Researcher: A glutamate at the end of a helix, ringed by both antibody chains, marks this site on a DUF1048 domain-containing protein from Lactobacillaceae.

The target sequence is: MTDIKNSIHNMLADKKRYKQFLKDTQALPVPYAETVNALTKYIWNFAGSGAAMEVLEEVLHIFQESSVENVSVRQIVGEDPVEFAENIMAQYPEQLWLIKYRNRLRQKVAEAEKL

The starting antibody Fv is: VH: DVQLQESGPSLVKPSQTLSLTCSVTGDSKRIKLLSWIRKFPGNRLEYMGYVSYNGNTYYNPSLKSRISITRDTSKNQYYLDLNSVTTEDTATYYCANALHGYWGQGTLVTVSA VL: DIVLTQSPATLSVTPGNSVSLSCRASQSVGNYLHWYQQKSHESPRLLIKFANQLASGIPSRFSGSGSGTDFTLSINSVETEDFGMYFCQQLYKDPRTFGGGTKLEIK

How do they meet?

Modeller: All structures and binding outcomes here are computed, and none is measured. HC and LC denote the binder's heavy and light chains, each numbered sequentially. That glutamate, target Glu69, forms a salt bridge with LC Arg96 and a hydrogen bond with HC Tyr47. Along the same helix, HC Lys32 pairs with target Glu58 and lies against His61, Ile62 and Glu65.

Researcher: What happens with HC S35N in CDR-H1, together with LC Y92W and R96K in CDR-L3?

Modeller: This mutant is disfavored by the calculation. In the template, meaning the best design so far, HC Ser35 grazes target Glu69, LC Tyr92 grazes target Asn70, and LC Arg96 holds both the side chain and backbone of Glu69. The mutant has no reliable pose. Lysine may not reproduce arginine's hydrogen bonds, but any of the three edits could be responsible.

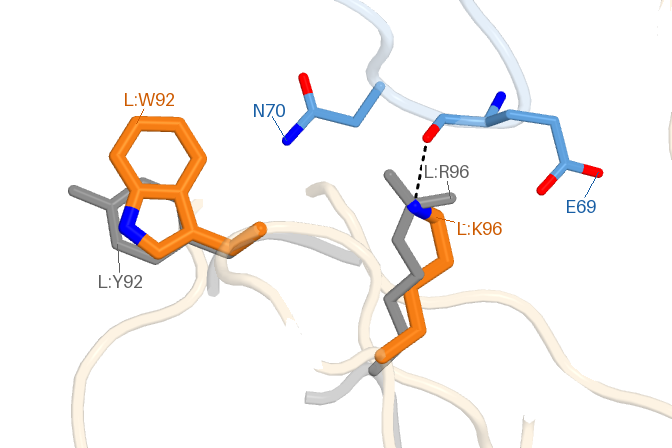
LC R96K and Y92W near target Glu69 and Asn70, with old side chains gray, new ones orange and target residues blue. Only one of the repeated predictions is pictured each time, with dashes for its possible hydrogen bonds; the description keeps to bonds found in a majority of the models.

Researcher: And LC Y32L, in CDR-L1?

Modeller: It is predicted to bind far more weakly. The tyrosine rests against target Asn70, just past the helix, and with leucine the binder cannot be placed confidently. A flat ring may suit that amide better than a branched side chain.

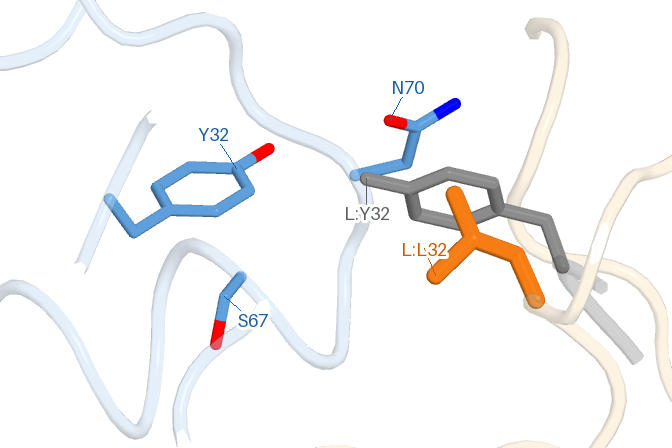
LC Y32L, overlaid on the template's pose, with target Tyr32, Ser67 and Asn70.

Researcher: What about LC Y32F?

Modeller: This too is expected to be a much weaker binder. Phenylalanine keeps the ring that meets target Asn70, yet no dependable pose emerges. Both replacements lack the hydroxyl, which suggests that it matters, although the template's contacts do not show why.

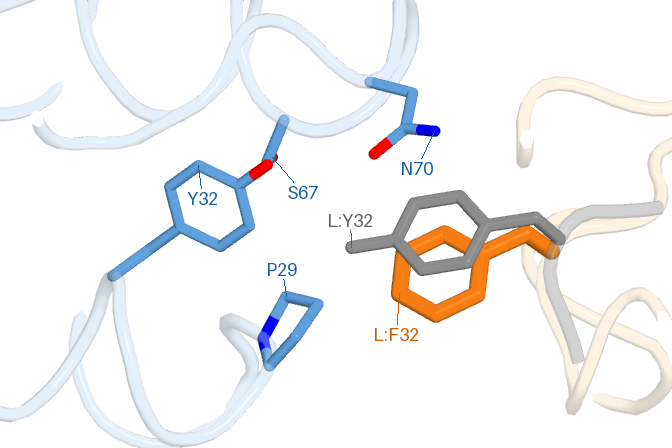
LC Y32F, overlaid on the template's pose, with target Pro29, Tyr32, Ser67 and Asn70.

Researcher: How does LC F50R, in CDR-L2, fare?

Modeller: Predicted binding is about the same, so the template stays. Phenylalanine covers target Pro29, Ser67 and Val68, whereas arginine keeps only Pro29. The contacts leave unexplained why that smaller footprint is tolerated.

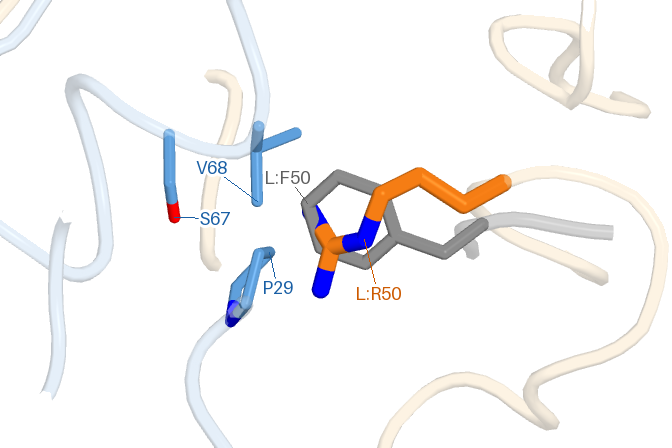
LC F50R beside target Pro29, Ser67 and Val68.

Researcher: What does LC L91A do in CDR-L3?

Modeller: The modelled interface improves, and this mutant becomes the template. Alanine gives up leucine's packing against target Glu69 but keeps the backbone hydrogen bond to Asn70. Meanwhile HC Tyr50 settles against Glu69, and LC Tyr92 gains a backbone hydrogen bond to Asn70. Removing bulk probably lets these neighbours fit more closely around the helix end.

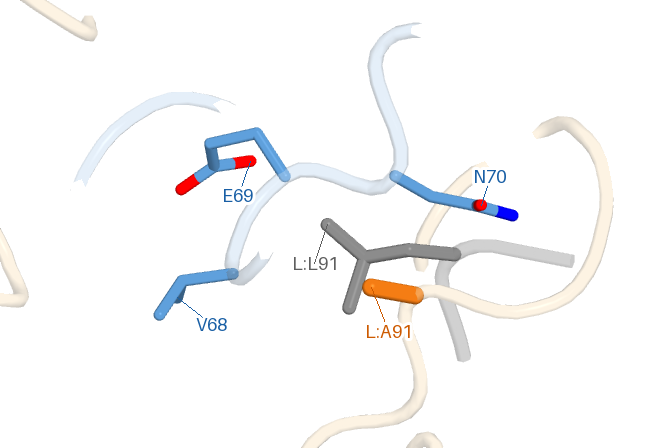
LC L91A beside target Val68, Glu69 and Asn70.

Researcher: And HC A98G, in CDR-H3?

Modeller: The calculation is essentially indifferent, and alanine stays. It only brushes target Glu69 in this template, and glycine makes no lasting contact, so there seems little to lose.

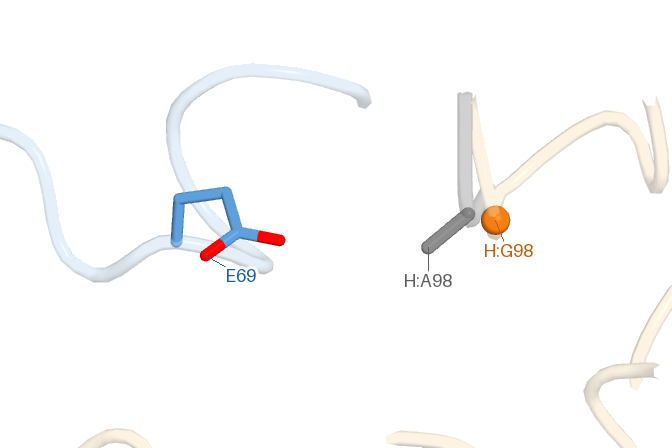
HC A98G near target Glu69.

Researcher: What comes of HC K29P, in CDR-H1?

Modeller: Expected affinity hardly moves, and the edit is not kept. Lysine's glancing contact with target Tyr92 gives way to proline lying against target His61, an exchange that appears to be worth little.

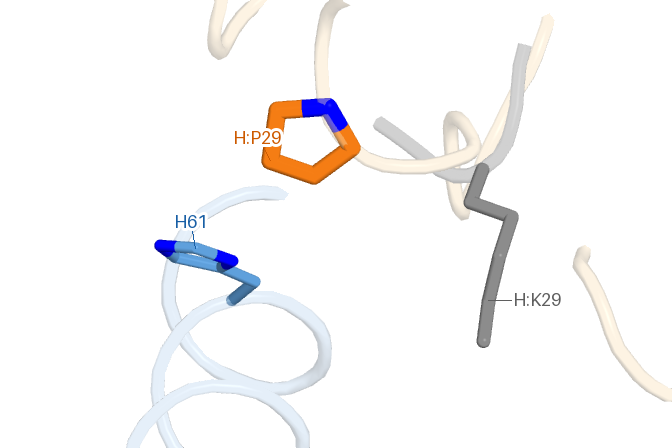
HC K29P near target His61, with the template overlaid on the new pose.

Researcher: How about HC Y53M, in CDR-H2?

Modeller: It is predicted to destabilize the complex. The template's tyrosine spans target Ile62 and Phe84, while methionine reaches only Ile62, and HC Tyr50 loses its contact with target Glu69. This hydrophobic patch seems to suit a broad ring better than a flexible chain.

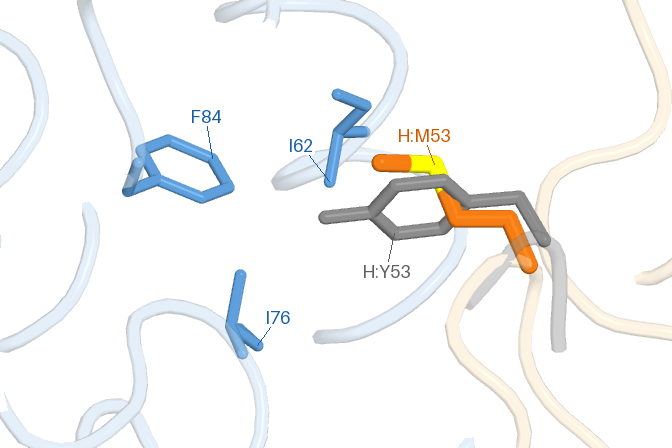
HC Y53M beside target Ile62, Ile76 and Phe84.

Researcher: And LC F50M?

Modeller: The modelled interface deteriorates. Methionine merely skims target Val68, where phenylalanine covers Pro29, Ser67 and Val68. HC Tyr50 also comes off target Glu69, and LC Gln53 loses its hydrogen bond to the backbone of target Ala27. Since arginine is tolerated here and retains Pro29, reaching that proline may matter more than being hydrophobic.

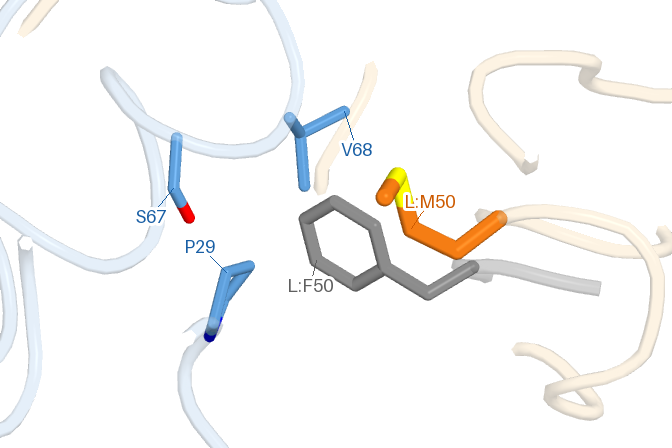
LC F50M beside target Pro29, Ser67 and Val68.

Researcher: What if HC K32N and L33R, in CDR-H1, are combined with HC Y53M?

Modeller: That mutant is strongly disfavored by the calculation, and it docks differently. HC Asn32 keeps only target Ile62, losing lysine's other contacts, including the Glu58 salt bridge. HC Arg33 trades leucine's backbone bond to target Glu65 and packing against Glu69 for salt bridges to both and a hydrogen bond to Ser66. HC Met53 leaves target Ile62 and Phe84 for Asn87. The new salt bridges apparently cannot offset the losses, though no single edit can be blamed.

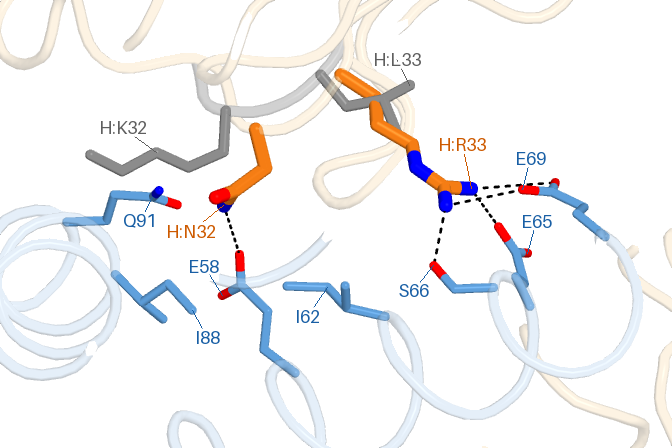
HC K32N and L33R, with the template overlaid on the new pose, near target Glu58, Ile62, Glu65, Ser66 and Glu69.

Researcher: What does HC S35R do in CDR-H1?

Modeller: It is predicted to bind more tightly and is carried forward. Serine scarcely reaches target Glu69, but arginine lies along it and forms a salt bridge. HC Asn97 also gains packing against target Glu65, and HC Ala98 against target Val68. The likely benefit is a second long, positive partner for Glu69 alongside LC Arg96.

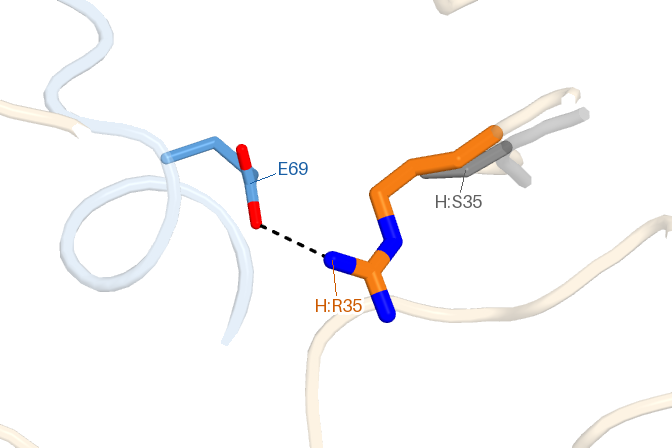
HC S35R beside target Glu69.

Researcher: And HC L99Y, in CDR-H3?

Modeller: The modelled interface is about as good as before, so the template keeps leucine. Tyrosine preserves the packing against target Gln64 and Glu65 and the backbone bond to Glu65, and adds Val68. However, HC Asn54 and Asn56 lose their hydrogen bonds to the backbone of target Gln75, which may cancel the gain.

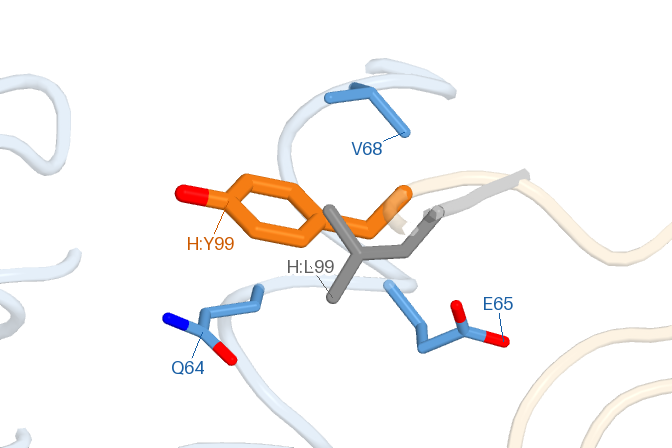
HC L99Y beside target Gln64, Glu65 and Val68.

Researcher: How does HC A98G fare on this template?

Modeller: Again predicted binding is little changed, and alanine remains. It now touches target Glu65 and Val68 and makes a backbone hydrogen bond to Glu65, while glycine only grazes Glu65. The contacts do not explain why that loss is tolerated.

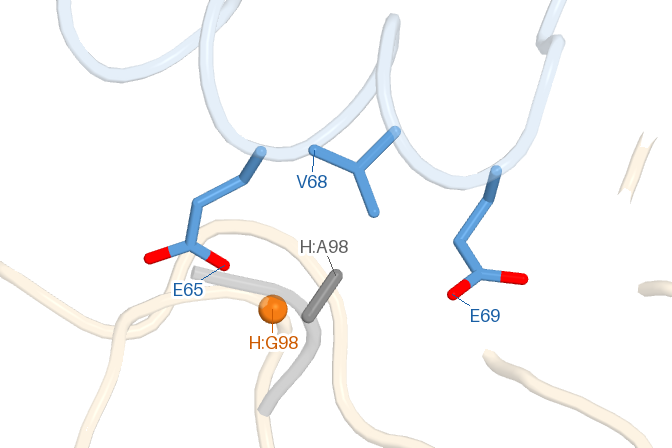
HC A98G near target Glu65, Val68 and Glu69.

Researcher: What about HC S52I and N56D, in CDR-H2, together with HC L99Y?

Modeller: The combination is predicted to stabilize the complex, and all three edits enter the template. HC Ile52 meets target Val71, where serine has no stable contact. HC Tyr99 keeps leucine's contacts, adds target Val68 and hydrogen-bonds to Gln64, while HC Tyr53 gains target Ile76. HC Asp56 loses asparagine's bond to the backbone of target Gln75, and HC Asn54 loses its own. Since L99Y alone is neutral, the CDR-H2 edits seem to contribute, perhaps through hydrophobic packing at Val71, but neither is isolated.

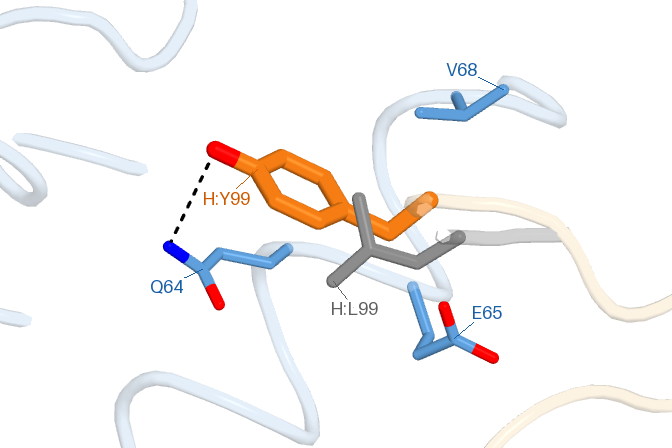
HC L99Y in the combined mutant, beside target Gln64, Glu65 and Val68.

Researcher: And HC K32M, L33N and Y99Q together?

Modeller: This mutant is expected to be a weaker binder. HC Met32 keeps lysine's packing and backbone bond but cannot form the salt bridge to target Glu58. HC Asn33 exchanges packing against target Glu69 for a hydrogen bond to Ser66. HC Gln99 still lies against target Gln64 and Glu65, but loses its hydrogen bonds to them and its contact with Val68. Nearby, HC Arg30 leaves target His61, HC Arg35 loses packing against Glu69, and HC Ala98 shifts from Glu65 to Glu69. Lost charge pairing and looser packing could both contribute.

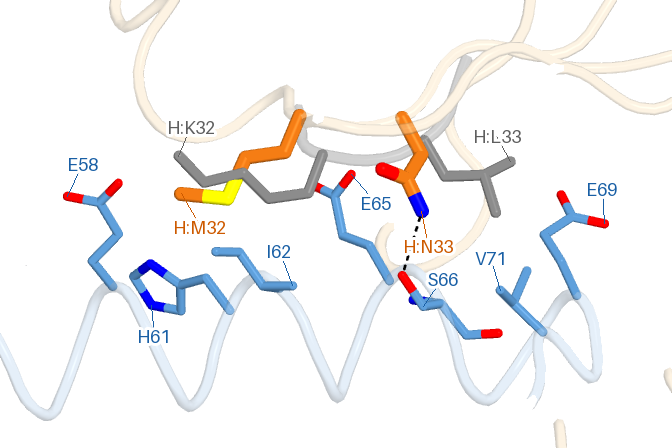
HC K32M and L33N among target Glu58, His61, Ile62, Glu65, Ser66 and Glu69.

Researcher: What does LC A55Q do in CDR-L2?

Modeller: It is neither favored nor disfavored by the calculation, and is not kept. Neither side chain makes a persistent contact with the target.

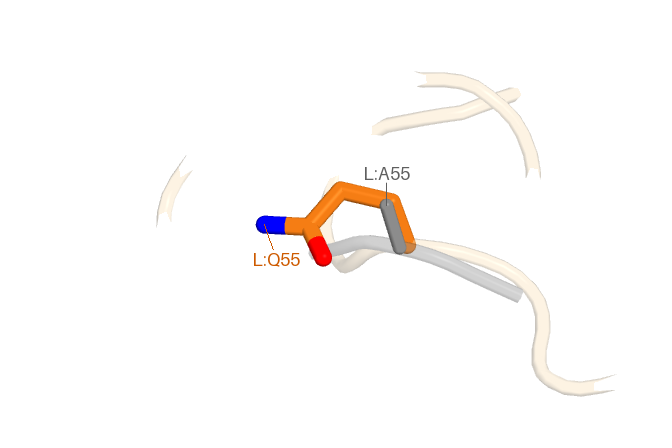
LC A55Q, with no target residue near enough to draw.

Researcher: And LC K49F, in the framework?

Modeller: Expected binding stays roughly level, so lysine remains. Phenylalanine rests against target Val68, which lysine only brushes, and HC His100 gains a backbone hydrogen bond to target Glu65. HC Ala98 loses Val68 and HC Arg30 loses target His61, so the changes may simply balance.

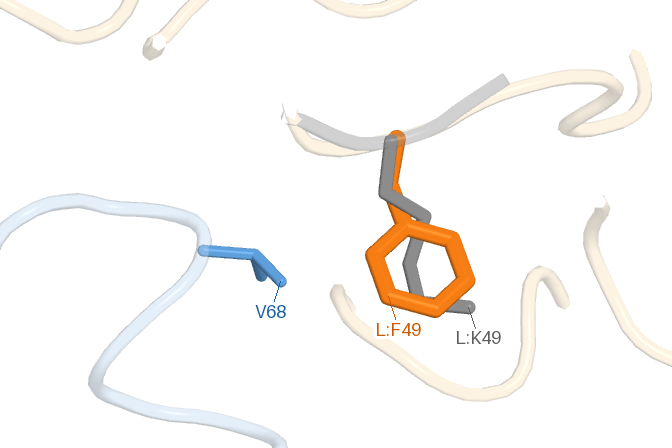
LC K49F beside target Val68.

Researcher: How does HC Y53V fare?

Modeller: It is predicted to bind more weakly. Tyrosine now covers target Ile62, Ile76 and Phe84 and hydrogen-bonds to the Ile76 backbone, whereas valine retains only Ile62. HC Asn54 regains its bond to target Gln75, but HC Arg30 and Ala98 lose their packing against target His61 and Glu65, respectively. As with methionine, hydrophobicity without tyrosine's breadth seems insufficient.

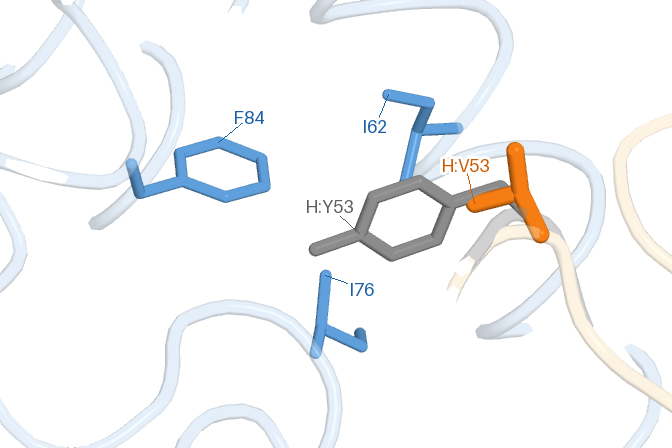
HC Y53V beside target Ile62, Ile76 and Phe84.

Researcher: Which design is best overall?

Modeller: The one carrying LC L91A and HC S35R, S52I, N56D and L99Y. It is predicted to bind far more tightly than the starting design, with moderate confidence in its modelled interface.

Its sequence is: VH: DVQLQESGPSLVKPSQTLSLTCSVTGDSKRIKLLRWIRKFPGNRLEYMGYVIYNGDTYYNPSLKSRISITRDTSKNQYYLDLNSVTTEDTATYYCANAYHGYWGQGTLVTVSA VL: DIVLTQSPATLSVTPGNSVSLSCRASQSVGNYLHWYQQKSHESPRLLIKFANQLASGIPSRFSGSGSGTDFTLSINSVETEDFGMYFCQQAYKDPRTFGGGTKLEIK

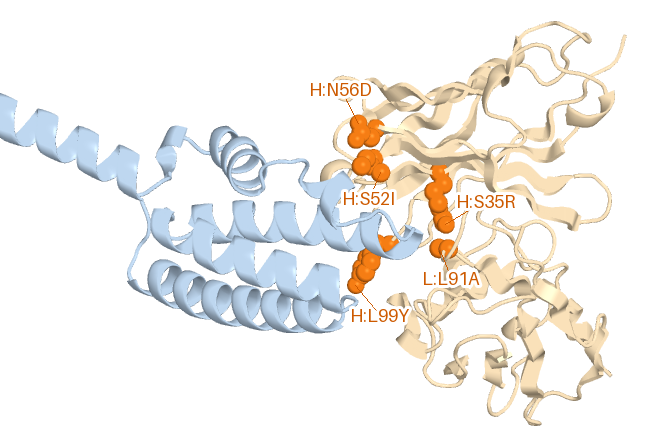
The whole final complex, with the target pale blue, the binder pale orange and side chains that differ from the start as orange spheres.

Researcher: So what does this target want from a binder?

Modeller: The predictions favor positive side chains positioned to meet the acidic helix: HC Arg35 and LC Arg96 at target Glu69, supported by HC Tyr47, and HC Lys32 at target Glu58. Near the helix end they favor a small residue at LC position 91, and tyrosine at LC position 32 against target Asn70.

Around that polar centre they favor broad packing, with HC Tyr53 across target Ile62, Ile76 and Phe84, and a side chain at LC position 50 that reaches target Pro29. HC Ile52 at target Val71 and HC Tyr99 at target Gln64 and Val68 are favored as a set with HC Asp56.

They argue against replacing LC Tyr32, even with phenylalanine, against aliphatic substitutes for HC Tyr53 or methionine at LC position 50, and against combinations that remove HC Lys32 or LC Arg96. An added contact, even a salt bridge, may bring no predicted gain when it displaces existing ones.